# Recognition of an archaeal cupin by a helical minibinder

The target is a cupin type-2 domain-containing protein from Candidatus Bathyarchaeota archaeon.

Target sequence: METCKIVSYLGIEAERLGRPGCQGAKARRLISEEDGSKNFHARIIEILPSGMIPPHKHDHEHCAFILEGKCIIVCGGKEKTAETGSVVFIPSDVIHSWHNKTNKVTVFFLVDVFPSLS

Starting binder sequence: SAFLERRLARLQARSAALDRIQDRFEAAYRSGAISYPEFDRLSRRVYDRYLEPVYRRRRIVRRLLAAQ

This is the structural model for those sequences.
Amino acid sequence: METCKIVSYLGIEAERLGRPGCQGAKARRLISEEDGSKNFHARIIEILPSGMIPPHKHDHEHCAFILEGKCIIVCGGKEKTAETGSVVFIPSDVIHSWHNKTNKVTVFFLVDVFPSLS
Amino acid sequence: SAFLERRLARLQARSAALDRIQDRFEAAYRSGAISYPEFDRLSRRVYDRYLEPVYRRRRIVRRLLAAQ
Repeated sequence: METCKIVSYLGIEAERLGRPGCQGAKARRLISEEDGSKNFHARIIEILPSGMIPPHKHDHEHCAFILEGKCIIVCGGKEKTAETGSVVFIPSDVIHSWHNKTNKVTVFFLVDVFPSLS
Repeated sequence: SAFLERRLARLQARSAALDRIQDRFEAAYRSGAISYPEFDRLSRRVYDRYLEPVYRRRRIVRRLLAAQ
């Protein structure tokens, strides 16, 4: 039986990403299959000054919201700075990367959305 | 429970030490002291063998504490 999860994300410890080439990037696992979620994962991503998550793609979508700082996002060959308060959508199978070229931490909420297959 | 809190503290200390090792690999790569393939090999090994299992155990202990 699943139960509701209501927690401060600050109480969830950050973990280094397992993706090769990440620098200064960590994630807090907010919601995953360990909580009974079937259709999405949710994380807080933190990228330190000069840090980055290198180009990659996958067959699930991202929805992100920039909570703190700003982030240069390269998505489908286009580059744009996402300020605090920006909403980011990354379609499946689009190559993307995240870069913090500032002297402050970047923090964003990230949802990995994937369909259930029966 | 004092037992679970002590276990969490030990896991936190271990993950912090392993995180510092990974930080040193990153710094060595950024300074040019090691190549990207060497950085990738070292960081993947530490992550897969030591760091990811500690993260998993830490999450389990924290979940048990929250259930109290």

The site centers on a target loop running from Glu13 to Gly24, against which the 68-residue binder lays two helices. The first helix supplies acidic groups: Asp23 and Glu26 form salt bridges with target Arg16, and Asp19 pairs with target Lys26. The second supplies basic groups, with Arg58 and Arg62 meeting target Glu13, Arg59 meeting target Glu15, and Arg63 meeting target Glu34. Binder Tyr36, Arg44 and Tyr47 cover the target stretch from Leu17 to Gly21.

All structures and binding outcomes described here come from computational prediction, not from measurement. Each mutant is compared with its parent, the best design up to that point. Target residues are identified as such, and all others belong to the binder.

## D19Q, D23W and R58V

Together, D19Q, D23W and R58V give a large predicted loss of affinity. In the parent, these positions form salt bridges with target Lys26, Arg16 and Glu13, respectively, and Arg58 also hydrogen-bonds to the backbone of target Ala14. Every replacement is neutral. The mutant cannot be placed reliably on the target, plausibly because both helices lose complementary charges at once.

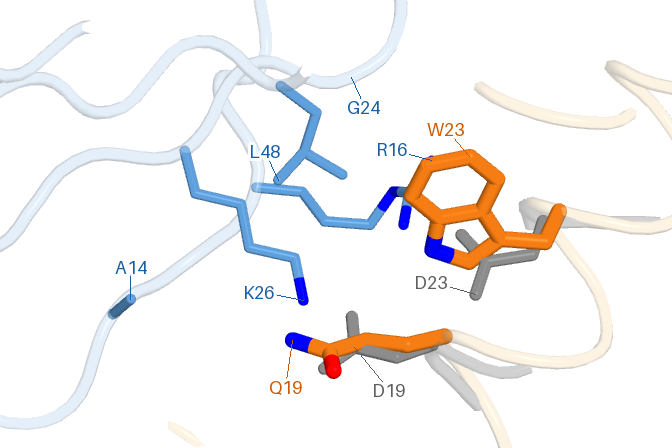
D19Q and D23W, superposed on the parent near target Arg16 and Lys26, with old side chains gray, new ones orange and target residues blue. Throughout, dashed lines are the polar contacts of just the one model drawn; the description keeps to bonds found in a majority of the models.

## D19I, R30M and R62E

This combination is expected to reduce affinity sharply, and it yields no dependable bound structure. Isoleucine cannot reproduce the pairing of Asp19 with target Lys26, while Glu62 would put a negative charge beside target Glu13, formerly a salt-bridge partner. Arg30 only grazes target Gln23, so its replacement seems the least likely cause.

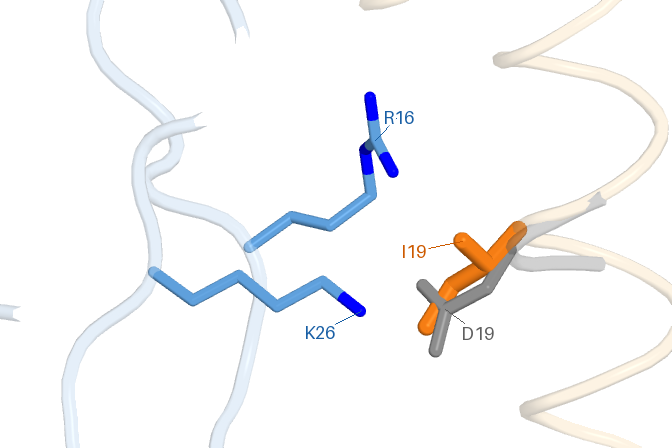
D19I, overlaid on the parent beside target Arg16 and Lys26.

## D19Q, E26W and Y29T

The calculation strongly disfavors these edits. Parent Glu26 pairs with target Arg16, rests against target Gln23 and hydrogen-bonds to the backbone of target Gly24, a role that a bulky, neutral indole is ill suited to fill. Threonine has less reach than Tyr29 toward target Gln23, and Gln19 again removes a charge. The mutant's binding mode is unresolved, so these explanations are inferences.

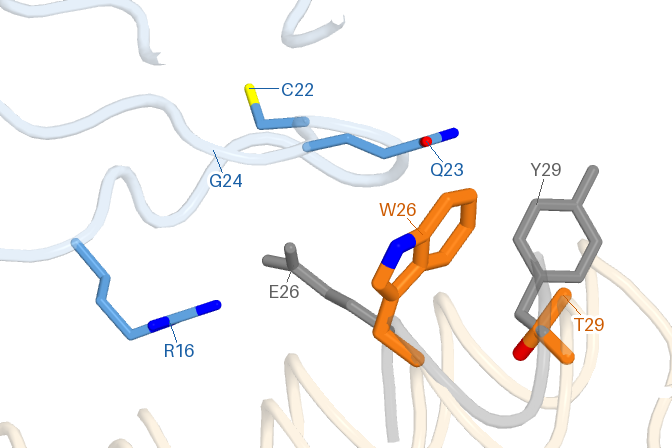
E26W and Y29T in the parent's pose, with target Arg16, Gln23 and Gly24.

## Q22N, E26D and R44N

Q22N, E26D and R44N are predicted to impair binding severely. Each shortens a side chain that touches the loop: Gln22 and Glu26 at target Arg16, and Arg44 at target Pro20. No convincing complex emerges. Reach may matter here as well as chemistry, since aspartate retains the charge of glutamate but holds it closer to the helix.

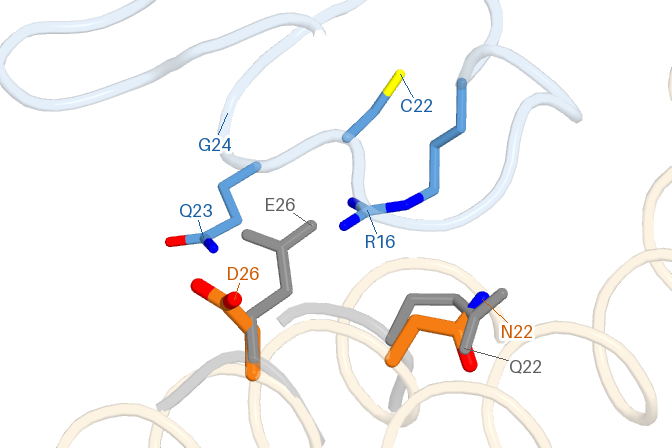
E26D and Q22N, superposed on the parent near target Arg16 and Gln23.

## D23I, Y36Q and L51I

A large predicted loss follows these substitutions, and the binder's position becomes uncertain. Ile23 cannot form the salt bridge from Asp23 to target Arg16. The other edits remove the ring that lies against target Gly21 and reshape the leucine beside target Arg16. Disturbing the surroundings of that arginine is a reasonable explanation, although no edit is tested alone.

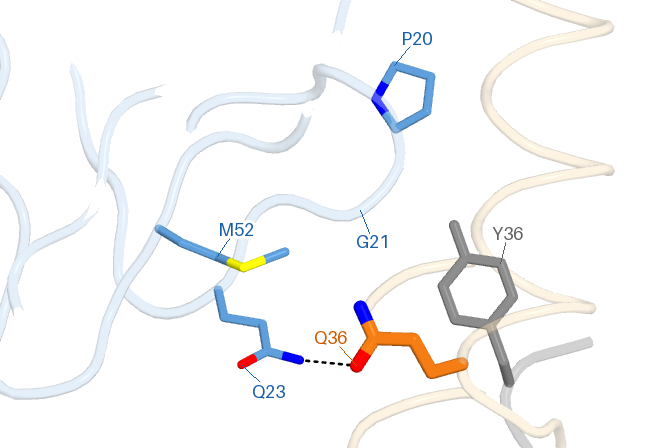
Y36Q beside target Pro20, Gly21 and Gln23.

## R44L, R58K and R59Q

Replacing these arginines is predicted to be highly damaging. In the parent, Arg44 leans on target Pro20, Arg58 engages target Glu13 and the backbone of target Ala14, and Arg59 pairs with target Glu15. Lysine keeps a charge but lacks the broad hydrogen-bonding edge of guanidinium, and glutamine is uncharged. Without a trustworthy pose, their contributions cannot be separated.

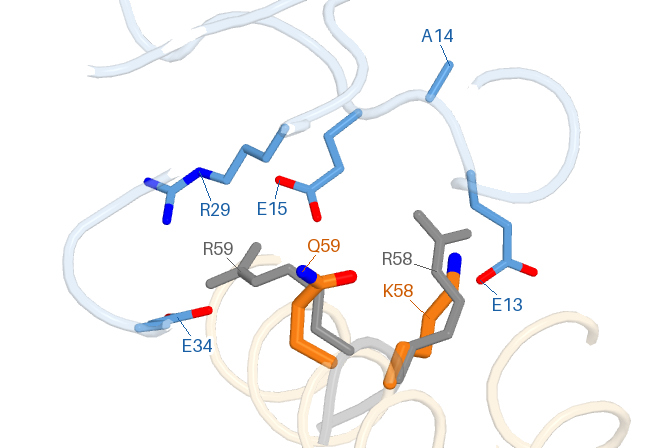
R59Q and R58K, overlaid on the parent near target Glu13, Ala14 and Glu15.

## E26Q, L51I and R59K

These edits are expected to reduce affinity. Gln26 preserves the shape of glutamate but cannot form its salt bridge with target Arg16. Ile51 moves a branch point next to the same arginine, and Lys59 shortens the cation facing target Glu15. Even these conservative changes leave the complex poorly defined.

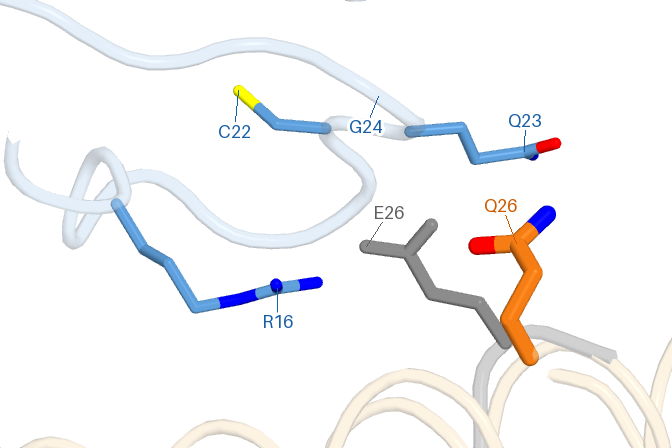
E26Q in the parent's pose, with target Arg16, Gln23 and Gly24.

## Q12R, E52K and R62T

Q12R, E52K and R62T give a predicted gain in affinity. Where Gln12 hydrogen-bonds to target Glu13, Arg12 forms a salt bridge. Thr62 gives up the bridge made by Arg62 and scarcely reaches that glutamate, so the ion pair effectively moves from the second helix to the first, perhaps to a better angle. Position 52 has no persistent target contact before or after. All three edits pass into the new parent.

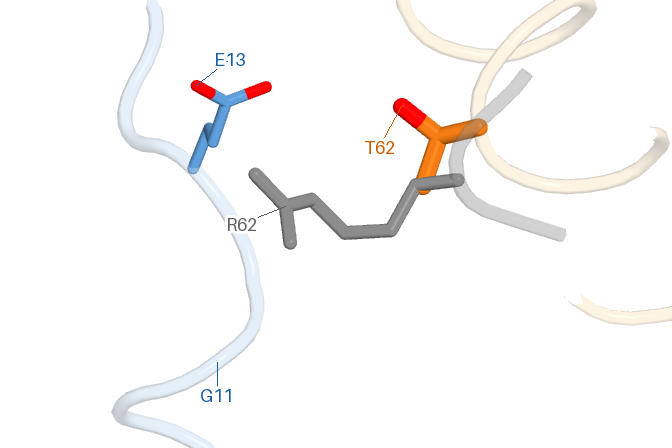
R62T near target Gly11 and Glu13.

## D19E, D40H and R59Y

This mutant is disfavored by the calculation. His40 settles against target Pro20, and Tyr59 hydrogen-bonds to target Lys5 and Asp35. However, position 59 loses its salt bridges to target Glu15 and Glu34, position 19 its bridge to target Lys26, and unedited Glu26 its bridge to target Arg16. The new contacts, including a pairing of Arg56 with target Glu34, apparently fail to compensate.

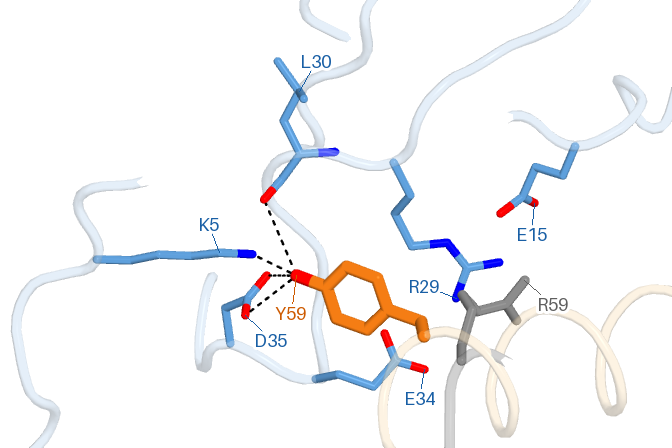
R59Y among target Lys5, Glu15, Arg29, Glu34 and Asp35.

## Y29H, Y47H and T62R

Y29H, Y47H and T62R are predicted to impair binding. His29 trades packing for a hydrogen bond to target Gln23. His47 stays against target Leu17 and Gly18 and adds a bond to the backbone of target Arg16. Arg62 regains its bridge to target Glu13, and Asp19 gains one to target Arg16. These contacts do not explain the result, though the smaller, more polar rings may bury less favorably.

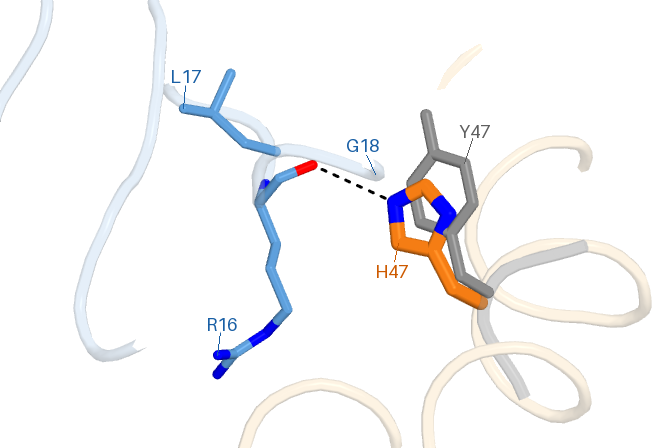
Y47H alongside target Arg16, Leu17 and Gly18.

## R12Q, F39L and Y47D

The predicted loss from this set is large, with no credible docking arrangement. Gln12 forfeits the salt bridge to target Glu13, and Leu39 removes the ring resting on target Gly21. Asp47 would place a carboxylate where tyrosine covers target Leu17 and Gly18, probably at a high cost in shedding water.

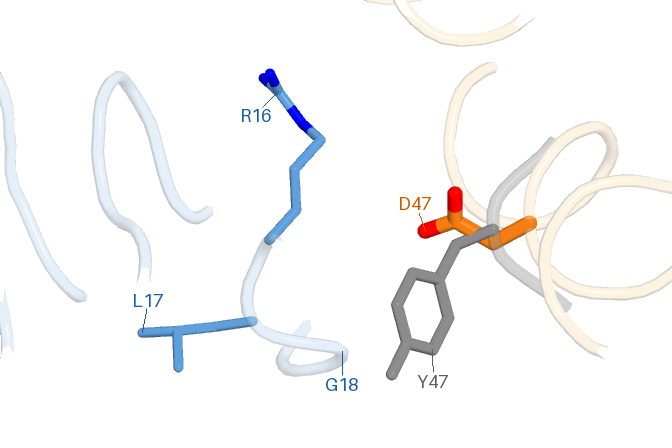
Y47D, superposed on the parent near target Arg16, Leu17 and Gly18.

## R12Q, Y29H and Y47H

Combining R12Q with Y29H and Y47H is expected to reduce affinity. The salt bridge to target Glu13 from position 12 reverts to a hydrogen bond, and His29 again bonds to target Gln23. His47 now touches target Gly18 but not target Leu17, while Asp19 and Leu51 cease to pack against target Arg16. Thinner coverage of the loop may contribute.

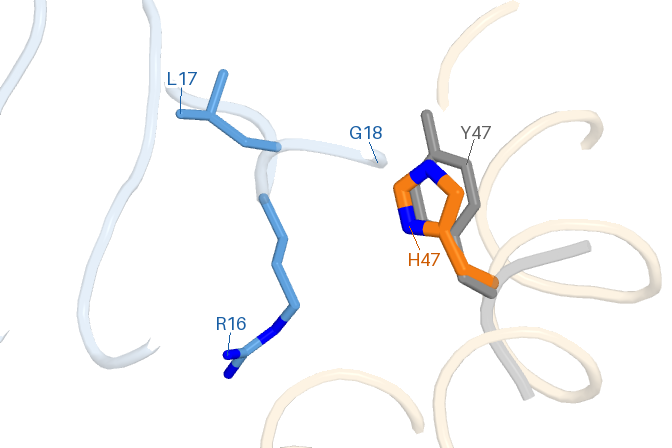
Y47H facing target Arg16, Leu17 and Gly18.

## D23E, F39V and R58L

These edits are predicted to be very damaging, and the mutant finds no well-defined position. Leu58 can supply neither the salt bridge to target Glu13 nor the hydrogen bond to target Ala14. Val39 offers less surface to target Gly21, and Glu23 lengthens an acid that already reaches target Arg16. Any of them could be responsible.

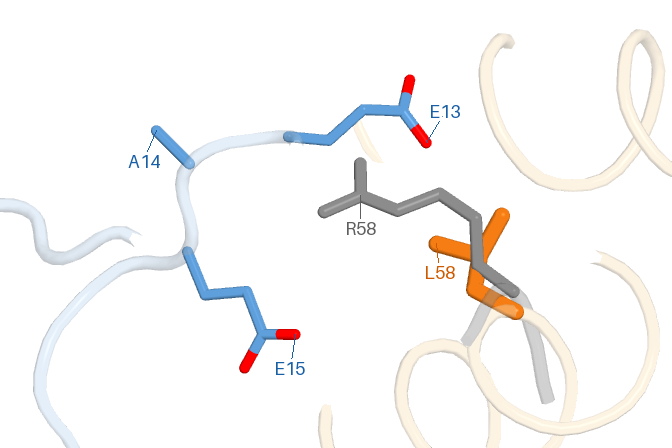
R58L, overlaid on the parent beside target Glu13, Ala14 and Glu15.

## E26D, Y36D and R59F

E26D, Y36D and R59F are heavily disfavored by the calculation. Phenylalanine would relieve the proximity of Arg59 to the like-charged target Arg29, but would sacrifice bridges to target Glu15 and Glu34. Asp26 shortens a partner of target Arg16, and Asp36 substitutes a charge for the ring at target Gly21. The modelled complex is too uncertain to show which matters most.

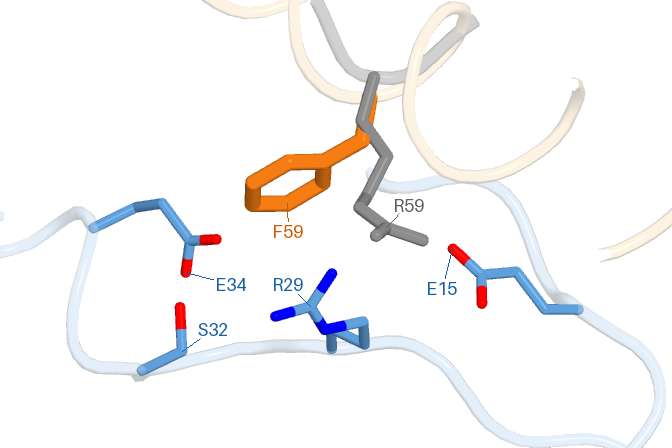
R59F with target Glu15, Arg29 and Glu34.

## Q22T, D40T and Y55W

This trio is expected to reduce affinity greatly. Parent Tyr55 lies along target Glu15 and Arg16 and hydrogen-bonds to the latter's backbone, a fit that the larger tryptophan, lacking a hydroxyl, may not reproduce. Thr22 shortens another neighbor of target Arg16, whereas Asp40 has only a glancing contact with target Pro20 to lose. Threonine also tends to weaken helices. No reliable pose is available to check these ideas.

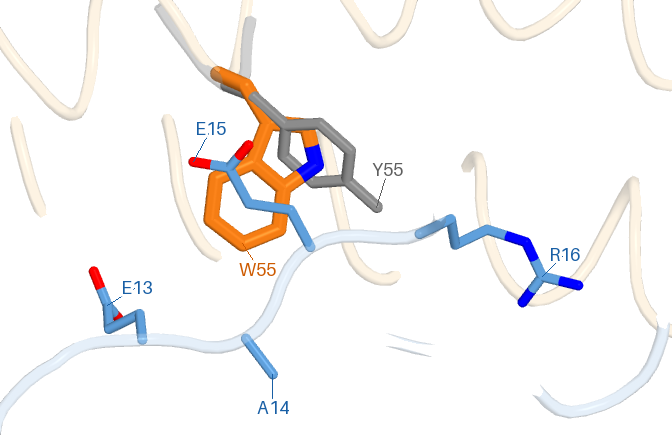
Y55W in the parent's pose, near target Glu15 and Arg16.

## S15A, D40I and Y47L

S15A, D40I and Y47L bring a large predicted gain in affinity. Ile40 presses against target Pro20, which aspartate hardly reaches. Leu47 joins it there, leaving the tyrosine's contacts with target Leu17 and Gly18, and Ser43 also meets the proline. Aliphatic side chains suit this nonpolar ring, so its enclosure is a likely source of the gain. Ala15, like serine, makes no lasting contact but may stabilize its helix.

Elsewhere, Asp19 exchanges packing against target Arg16 for a salt bridge and a backbone hydrogen bond, while Tyr36 and Leu51 lose their packing contacts. The mutant becomes the parent, with all three edits retained.

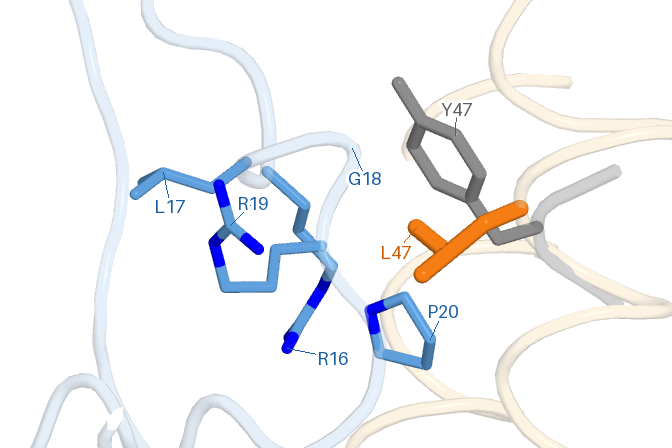
Y47L beside the target segment from Arg16 to Pro20.

## Y29I, R44F and L47D

These substitutions are predicted to impair binding. Phe44 maintains the arginine's contact with target Pro20, but Asp47 leaves the proline and only brushes target Arg16 and Gly18. Ile29 largely withdraws from target Gln23. Ser43, Lys52 and Asp19 also lose their respective contacts with target Pro20, Gly18 and Lys26. As with Y47D, the result suggests that position 47 is a poor place for an acid.

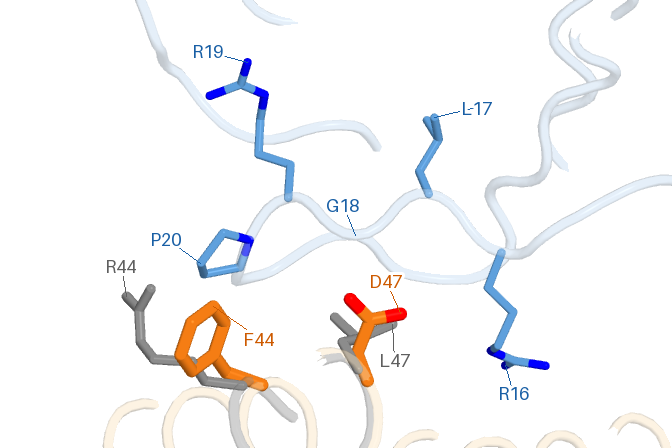
L47D and R44F near target Arg16, Gly18 and Pro20.

## D19Y, F39L and R58M

A large predicted loss accompanies D19Y, F39L and R58M, and no firm binding mode remains. Tyrosine cannot replace the salt bridges from Asp19 to target Arg16 and Lys26, nor methionine the polar bonds from Arg58 to target Glu13 and Ala14. Leu39 removes the ring against target Gly21 and Gln23. Loss of charge pairing on both helices is again a plausible cause.

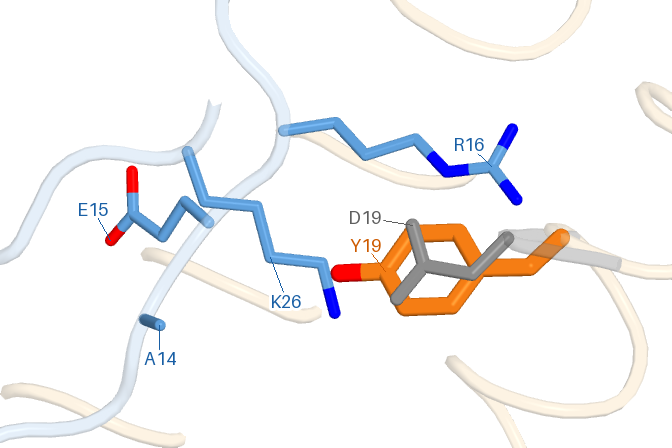
D19Y next to target Arg16 and Lys26.

## The resulting design

The best design carries Q12R, S15A, D40I, Y47L, E52K and R62T. It is predicted to bind far better than the starting binder, and its interface is modelled with confidence.

Final binder sequence: SAFLERRLARLRARAAALDRIQDRFEAAYRSGAISYPEFIRLSRRVLDRYLKPVYRRRRIVTRLLAAQ

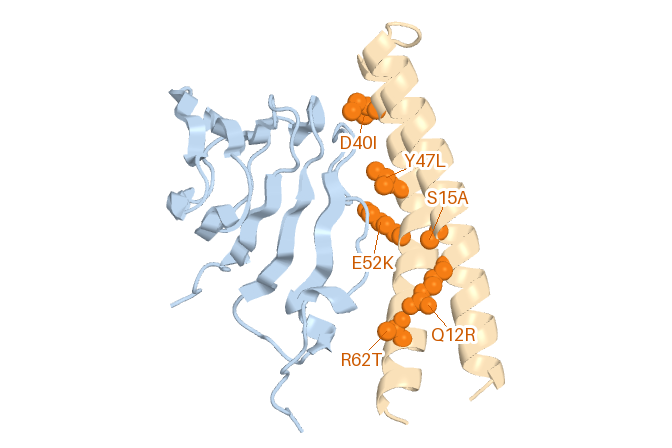
The whole final complex, with the target pale blue, the binder pale orange and side chains that differ from the start as orange spheres.

## What the target asks of a binder

Because the edits come in groups, preferences at single positions remain inferences. On the first helix, the predictions favor acids at 19, 23 and 26 around target Arg16, with Asp19 also reaching target Lys26. Gln22 and Tyr55 flank the same arginine. The target's acidic residues are best met by arginines: at 12 and 58 for target Glu13, at 59 for target Glu15 and Glu34, and at the unvaried position 63 for target Glu34 and Asp35. Arg62 appears dispensable when Arg12 is present.

Around target Pro20, the predictions favor nonpolar packing from Ile40 and Leu47, supported by Ser43 and Arg44, with aromatic Phe39 and Tyr29 covering the neighboring target Gly21 and Gln23. They disfavor designs that neutralize or resize the acids at 19, 23 and 26, replace Arg58 or Arg59, shrink the rings at 29 and 39, or put histidine or aspartate at 47. Added hydrogen bonds do not in themselves secure a predicted gain.